A binding site built mostly from β-strands poses a chemical problem: small and nonpolar side chains lie among polar and charged ones, and a partner must cover the first kind while compensating the second for any water it displaces. The target here is a putative auto-transporter adhesin head GIN domain-containing protein from Spirosoma, possibly a single domain of it, and the binder is a 120-residue nanobody. All structures are computed, and every change in binding described here is a prediction rather than a measurement.

Target sequence: MGLNKTHDMQKHTSLGTLILLLVTLVKGYGQATETRPIQSFNGIKTDGLVQVHLQQGEKESLKLVVKGIGLKDIITSVENNVLTVKTEGDYNGEEINVYVTYRQLKSIAVDGASKLFGKSTIKSKTLAIATSGAGDAFLTVDVDDLQIAMTGAGNLTIGGRAKSEKIVTTGPINGSLNKSGLITAK

Starting nanobody: QVQLQESGGGLVQPGGSLRLSCAASGSISSKNSMGWYRQTPGNQRELVATILPYDLTVYADSLKGRFTISRENAENTVYLQMNSLKPEDTAIYYCKYDILGSRRYGYDYWGQGTQVTVSS

Predicted complex (target, then binder):
């Protein structure tokens, strides 16, 4: 029973022990934080229930800030220059925030019910963005070639500029970076 | 100019598998997306799967888990692996080569199609 912190709470020899014990059976009340080492990457894939916050910087980094779920249940790995951030299984009511610093991005994939928020303008020659499932992405770009494919029921909002763009989607799309500076798709 | 050659269609029993191939040639770039679409009589072509640069993929929701799109590195050949086939998957399957630019799809290139028939 990994309730050592609640172990002191389990010493409820005083009055009200039963009520406090019932409350302590709902563990994971507090926020947990972890910084993970990651290898260099230029692509990101998000899946499950994670909310990923991107910013550009000089050195890649990853920090988890979670509530209601164990840190070990958040999978982060880099393979073939692609960072994967995901959860598996069914979760309810958890807060799963992942703060990622990237140097350069060429590819972005959003799936499951994950959400991706870009705080920096993504600058690249070519940027490919795929969204599916119920995943959402909110990004600003300044790129030469933008290619987007979207399926599922999520939301995609992209601001900024691109010299050329191609969008493949099963749902409605509004706007164009070259004309309005904004694309929205559902 | 781009030429697309599909192959791999045919007749298969329910539960079976087929692998479609689409080879692109001509004035092509590995930076352009390619995809598979299908069409039944009386209906518009519908997206099956798209593969973007850096091997990002999307699939129509109803096909999730049964179909896999992939691309041969540097050869501009795209594959569609279709597993657990059902009679509802019977259609003409078209390969598409997406042109990057201000024009959306009026000048995209389409293959001639390959028939897939799934019958009991």
């Amino acid at each position: 029973m990994g309730l050592n912190k609640t172990h002191d709470m389990q010493k409820h020899t005083s009055l009200g022990t039963l009520i406090l014990l019932l409350v302590t059976l709902v563990k994971g009340y507090g926020q947990a934080t972890e910084t993970r080492p990651i290898q260099s990457f230029n692509g990101i894939k998000t899946d499950g229930l994670v909310q990923v916050h991107l910013q550009q910087g000089e050195k890649e980094s990853l920090k988890l800030v979670v509530k209601g779920i164990g840190l070990k249940d958040i999978i982060t790995s880099v393979e073939n220059n692609v960072l994967t951030v995901k959860t598996e299984g069914d979760y309810n009511g958890e807060e799963i925030n992942v703060y990622v610093t990237y140097r350069q991005l060429k590819s972005i994939a959003v799936d499951g019910a994950s959400k991706l928020f870009g705080k920096s303008t993504i600058k690249s020659k070519t940027l490919a963005i795929a969204t599916s499932g119920a995943g959402d992405a909110f990004l600003t770009v300044d790129v030469d070639d933008l290619q987007i494919a979207m399926t599922g029921a999520g939301n995609l909002t992209i601001g900024g500029r691109a010299k050329s763009e191609k969008i493949v989607t099963t749902g409605p799309i509004n706007g164009s970076l070259n004309k309005s500076g904004l694309i929205t798709a559902k | 100019q781009v030429q697309l050659q599909e192959s791999g269609g045919g007749l298969v029993q329910p539960g079976g598998s087929l692998r479609l191939s689409c080879a692109a040639s001509g004035s092509i770039s590995s930076k352009n997306s390619m995809g598979w679409y299908r069409q039944t009589p009386g209906n518009q072509r519908e997206l099956v799967a798209t593969i973007l640069p850096y091997d990002l993929t999307v699939y129509a929701d109803s096909l999730k888990g049964r179909f896999t799109i992939s691309r041969e590195n540097a050869e501009n050949t795209v594959y569609l692996q279709m597993n657990s086939l059902k009679p509802e998957d019977t259609a003409i399957y078209y390969c598409k080569y997406d042109i990057l630019g201000s024009r959306r799809y009026g000048y995209d290139y389409w293959g001639q199609g390959t028939q897939v028939t799934v019958s009991s």

Residues are numbered sequentially along each chain, without an antibody numbering scheme. Each step makes one substitution in the parent sequence, meaning the best design up to that point, and is compared with it.

Step 1, D98Q in the binder's CDR3, gives a much lower predicted affinity. The parent's D98 rests against target K166 and forms a salt bridge with it, whereas the variant cannot be placed on the target with confidence. Glutamine is longer and neutral, so the loss of a well-positioned negative charge is a likely cause. The parent sequence stands.

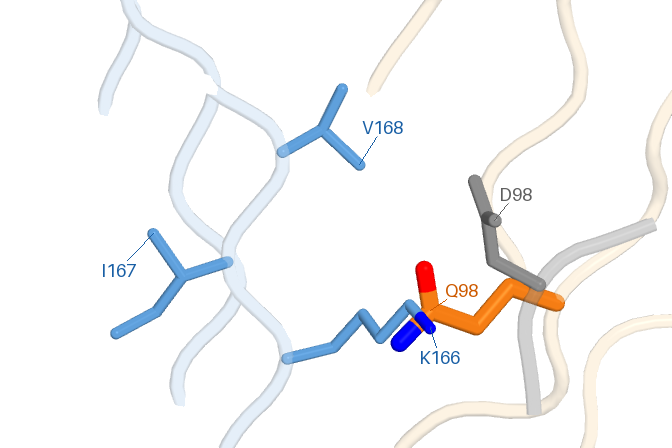
D98Q laid onto the parent's pose near target K166, I167 and V168, with the old side chain in gray, the new one in orange and target residues in blue. Throughout, dashed lines are the polar contacts of just the one model drawn; the text counts only contacts that most of the models share.

In step 2, P53Y in CDR2, predicted affinity falls sharply. Binder P53 lies against target A128 and Q147, and no reliable complex emerges with tyrosine. The large ring may not fit there, and the loop also loses proline's backbone constraint. The substitution is discarded.

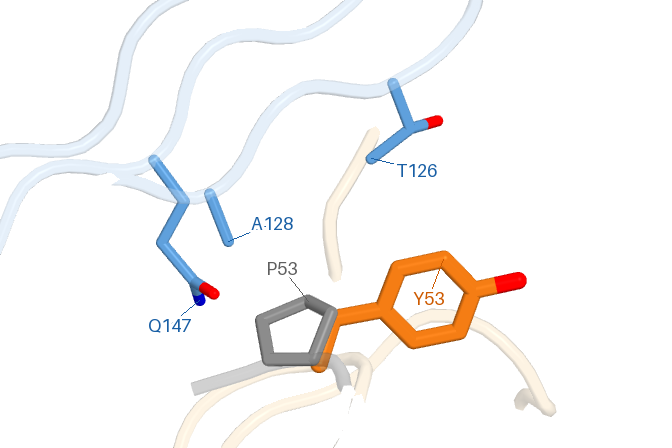
P53Y with target T126, A128 and Q147.

Step 3 introduces D108S in CDR3, and predicted affinity is far lower. Binder D108 makes a second salt bridge to target K166, and with serine the binding mode becomes uncertain. A short, neutral side chain presumably cannot replace that pairing, especially with the binder's own positive K96 close to the same lysine. Aspartate stays.

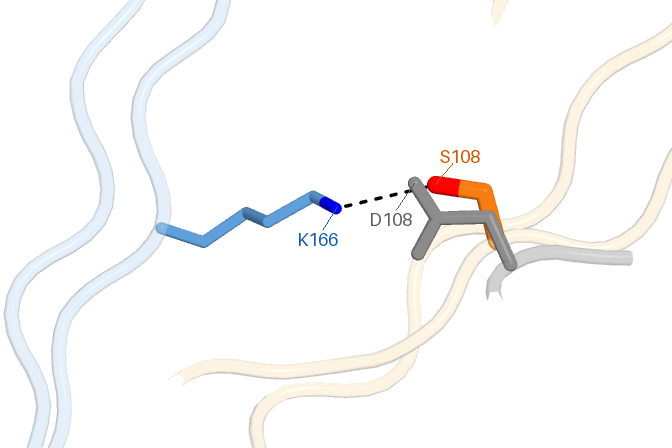
D108S beside target K166.

With S102P in CDR3, step 4 yields a higher predicted affinity. Binder S102 has no consistent contact with the target, and proline only grazes target K163. So little contact hardly explains the gain, which may instead come from stiffening the loop in a suitable shape. S102P enters the parent sequence.

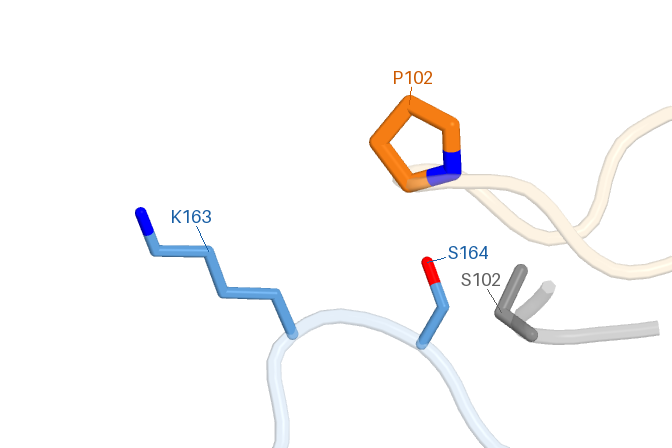
S102P near target K163 and S164, with the earlier binder laid onto the new pose.

Step 5, P102R at the same position, lowers predicted affinity. Where proline brushes target K163, arginine reaches K163, S164 and N178, but all only lightly. Those touches probably do not repay the loss of rigidity or the placement of a positive charge near a lysine. Proline is retained.

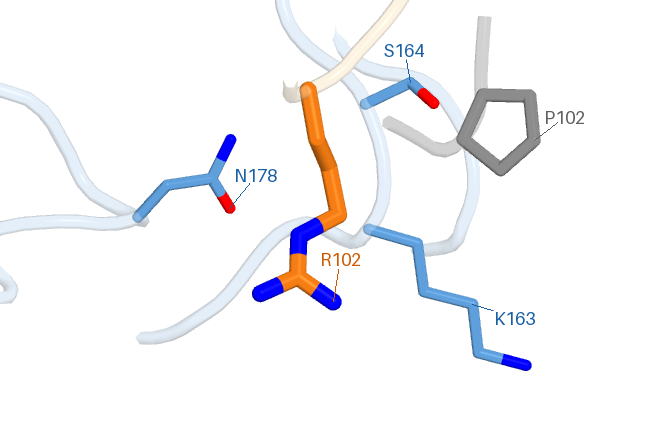
P102R near target K163, S164 and N178, with the earlier binder laid onto the new pose.

For step 6, Y59F in CDR2, predicted affinity is essentially unchanged. Binder residue 59 hydrogen-bonds to target T151 through its backbone, which phenylalanine does equally well. Elsewhere, binder R104 gains contact with target I167 and a hydrogen bond to the G175 backbone, without a net benefit. The parent keeps tyrosine.

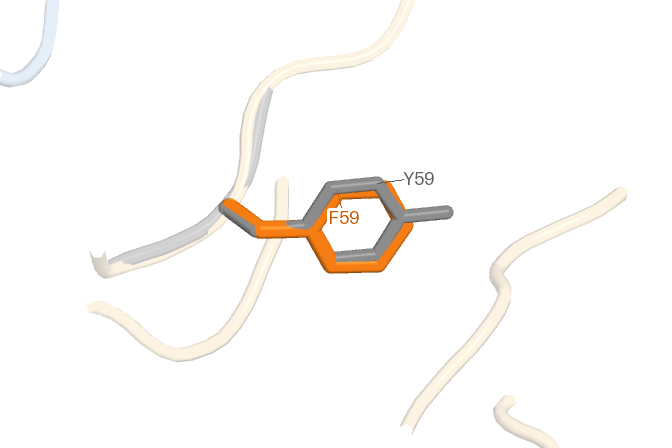
Y59F, with no target residue close enough to be drawn.

Step 7 makes D98T in CDR3, and predicted affinity drops steeply. In this parent, binder D98 still lies against target K166, while the threonine variant has no dependable pose. Both a longer and a compact, branched neutral residue have now fared poorly here, which suggests that the charge matters more than size alone. D98 remains.

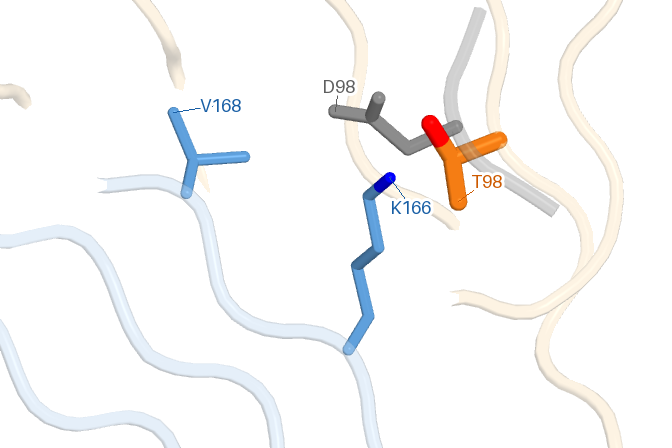
D98T with target K166 and V168.

Y54F in CDR2, step 8, leaves predicted affinity much lower. Binder Y54 sits against target K106 and S107 and hydrogen-bonds to T126, and the variant's position on the target is unresolved. Since only the hydroxyl is removed, this group probably anchors the ring among its polar neighbours. The substitution is not kept.

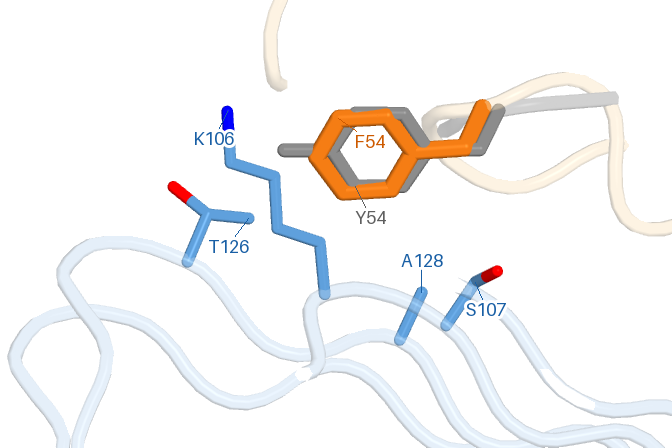
Y54F with target K106, S107, T126 and A128.

At step 9, V58A in CDR2, predicted affinity rises. Binder V58 presses against target A130, A149 and T151, whereas alanine only skims them. Binder P53 gains contact with target T126, and binder K31 approaches the like charge of target K125. The smaller side chain may let CDR2 settle more comfortably on the strands, though the contacts do not establish this. V58A is carried forward.

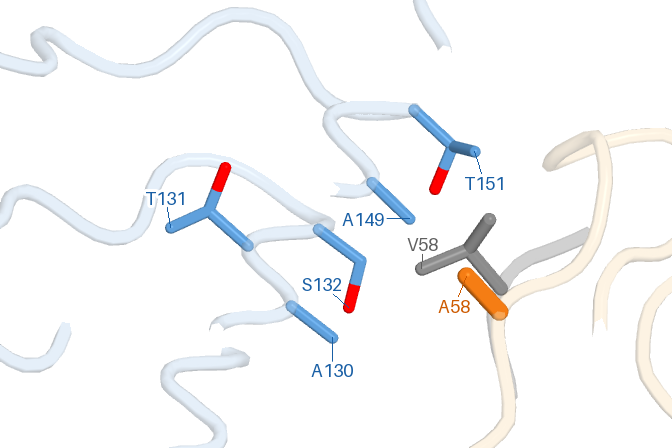
V58A with target A130, T131, S132, A149 and T151.

Step 10, L52N in CDR2, brings a far lower predicted affinity. Binder L52 covers target A128, Q147, I148 and A149, and asparagine yields no trustworthy arrangement of the two chains. Burying an amide on this largely nonpolar patch would probably cost hydration while giving up hydrophobic contact. Leucine stays.

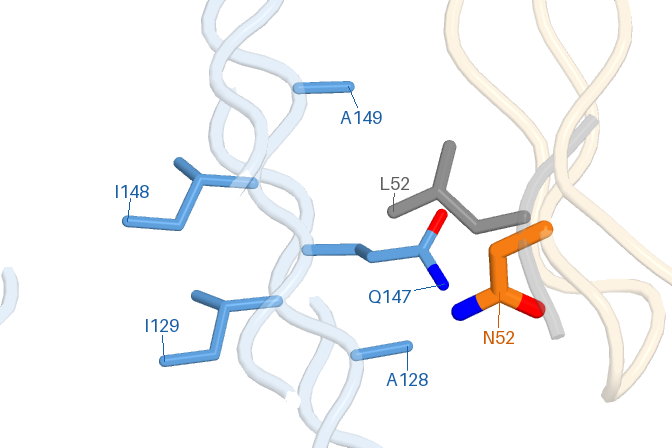
L52N laid onto the parent's pose, with target A128, I129, Q147, I148 and A149.

Predicted affinity after step 11, L56F in CDR2, is much lower. Binder L56 lies on target A128, I129 and A130, but the phenylalanine variant cannot be positioned reliably. Both residues are hydrophobic, so the difficulty is more likely the size and shape of the rigid ring. The parent sequence is unchanged.

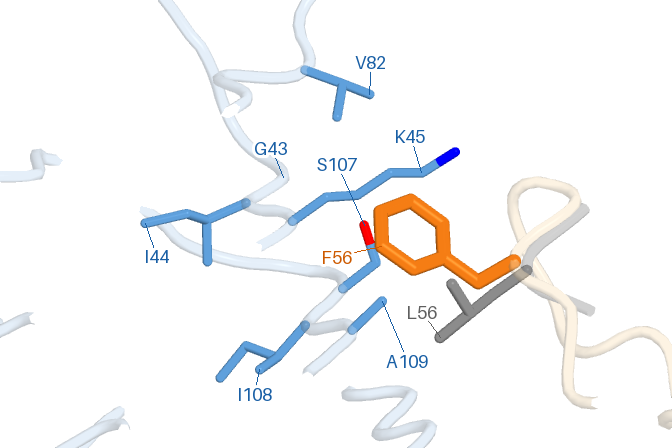
L56F with target G43, I44, K45, V82, S107, I108 and A109.

Step 12 places S33Y in CDR1, and predicted affinity declines heavily. Binder S33 hydrogen-bonds to target Q147 through both backbone and side chain, while no convincing complex is obtained with tyrosine. Its hydroxyl sits much farther from the backbone, and its ring may crowd this close approach. Serine is kept.

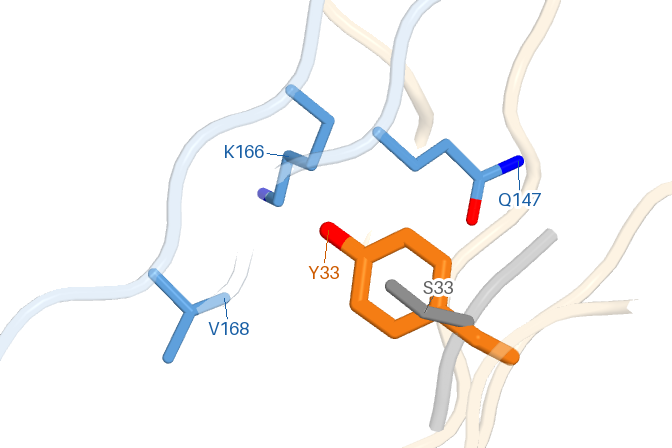
S33Y with target Q147, K166 and V168.

In step 13, L100P in CDR3 raises predicted affinity. Proline keeps leucine's contacts with target D145, Q147 and S164 and adds E165 and K166. Binder R104 now rests on target E165, makes a backbone-to-backbone hydrogen bond with I167 and hydrogen-bonds to the I173 backbone, while binder K31 is no longer near target K125. A plausible reading is that proline holds CDR3 more closely along this strand. L100P joins the parent sequence.

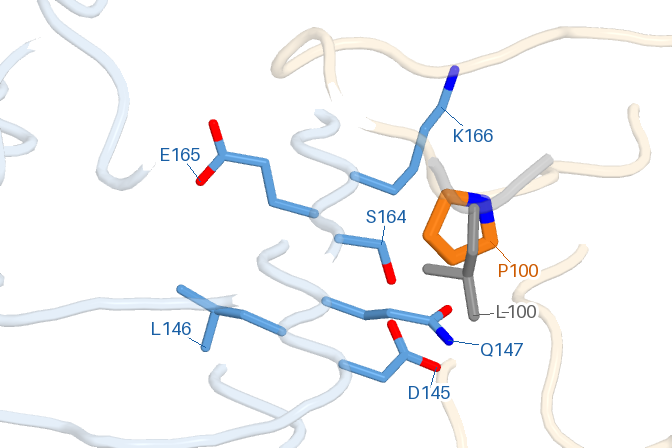
L100P with target D145, L146, Q147, S164, E165 and K166.

Step 14 applies Y59F to this newer parent, and predicted affinity stays about the same. The backbone hydrogen bond to target T151 persists, and binder R103 comes near the like charge of target K179. The hydroxyl again appears to contribute little, and the substitution is not adopted.

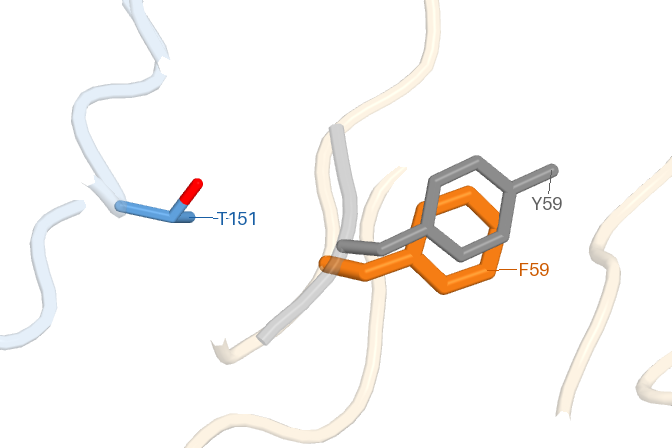
Y59F beside target T151.

With R103G in CDR3, step 15 gives a higher predicted affinity. Binder R103 makes only marginal contact with target E165. Glycine lightly touches E165 and N178, and binder R104 gains contact with target N174. Removing a large, little-used positive side chain, or freeing the backbone next to P102, may help the loop settle. R103G is retained.

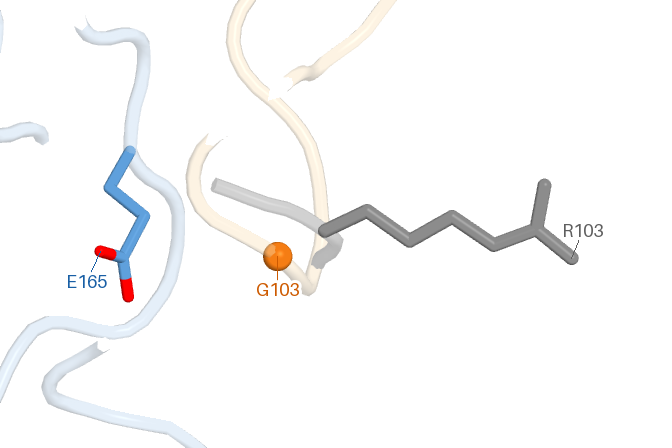
R103G beside target E165.

The best design overall carries V58A+L100P+S102P+R103G. Its modelled interface is confident, and its predicted affinity is far higher than that of the starting nanobody.

Final nanobody: QVQLQESGGGLVQPGGSLRLSCAASGSISSKNSMGWYRQTPGNQRELVATILPYDLTAYADSLKGRFTISRENAENTVYLQMNSLKPEDTAIYYCKYDIPGPGRYGYDYWGQGTQVTVSS

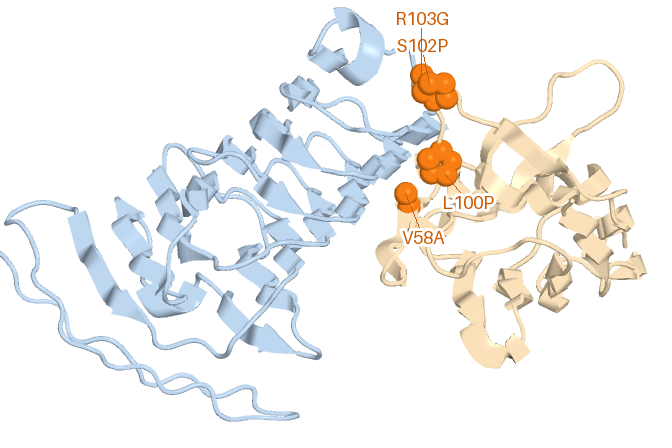
The final complex, with the target in pale blue, the binder in pale orange and the side chains that differ from the start as orange spheres.

Against this target, the predictions favor acidic side chains at binder positions 98 and 108, both facing target K166. In CDR2, they favor leucines at 52 and 56 over the nonpolar patch around target A128, proline at 53, a hydroxyl-bearing tyrosine at 54 near target T126, and a small residue at 58. Binder position 33 suits a small hydrogen-bonding side chain for target Q147, while 59 binds through its backbone and accepts tyrosine or phenylalanine. In CDR3, prolines at 100 and 102 and glycine at 103 are preferred, with binder R104, itself never varied, lying against target E165, I167, I173 and N174. The changes to avoid are neutralizing either aspartate, removing the hydroxyl at 54, placing a polar residue at 52, adding aromatic bulk at 33, 53 or 56, and putting arginine at 102 or 103.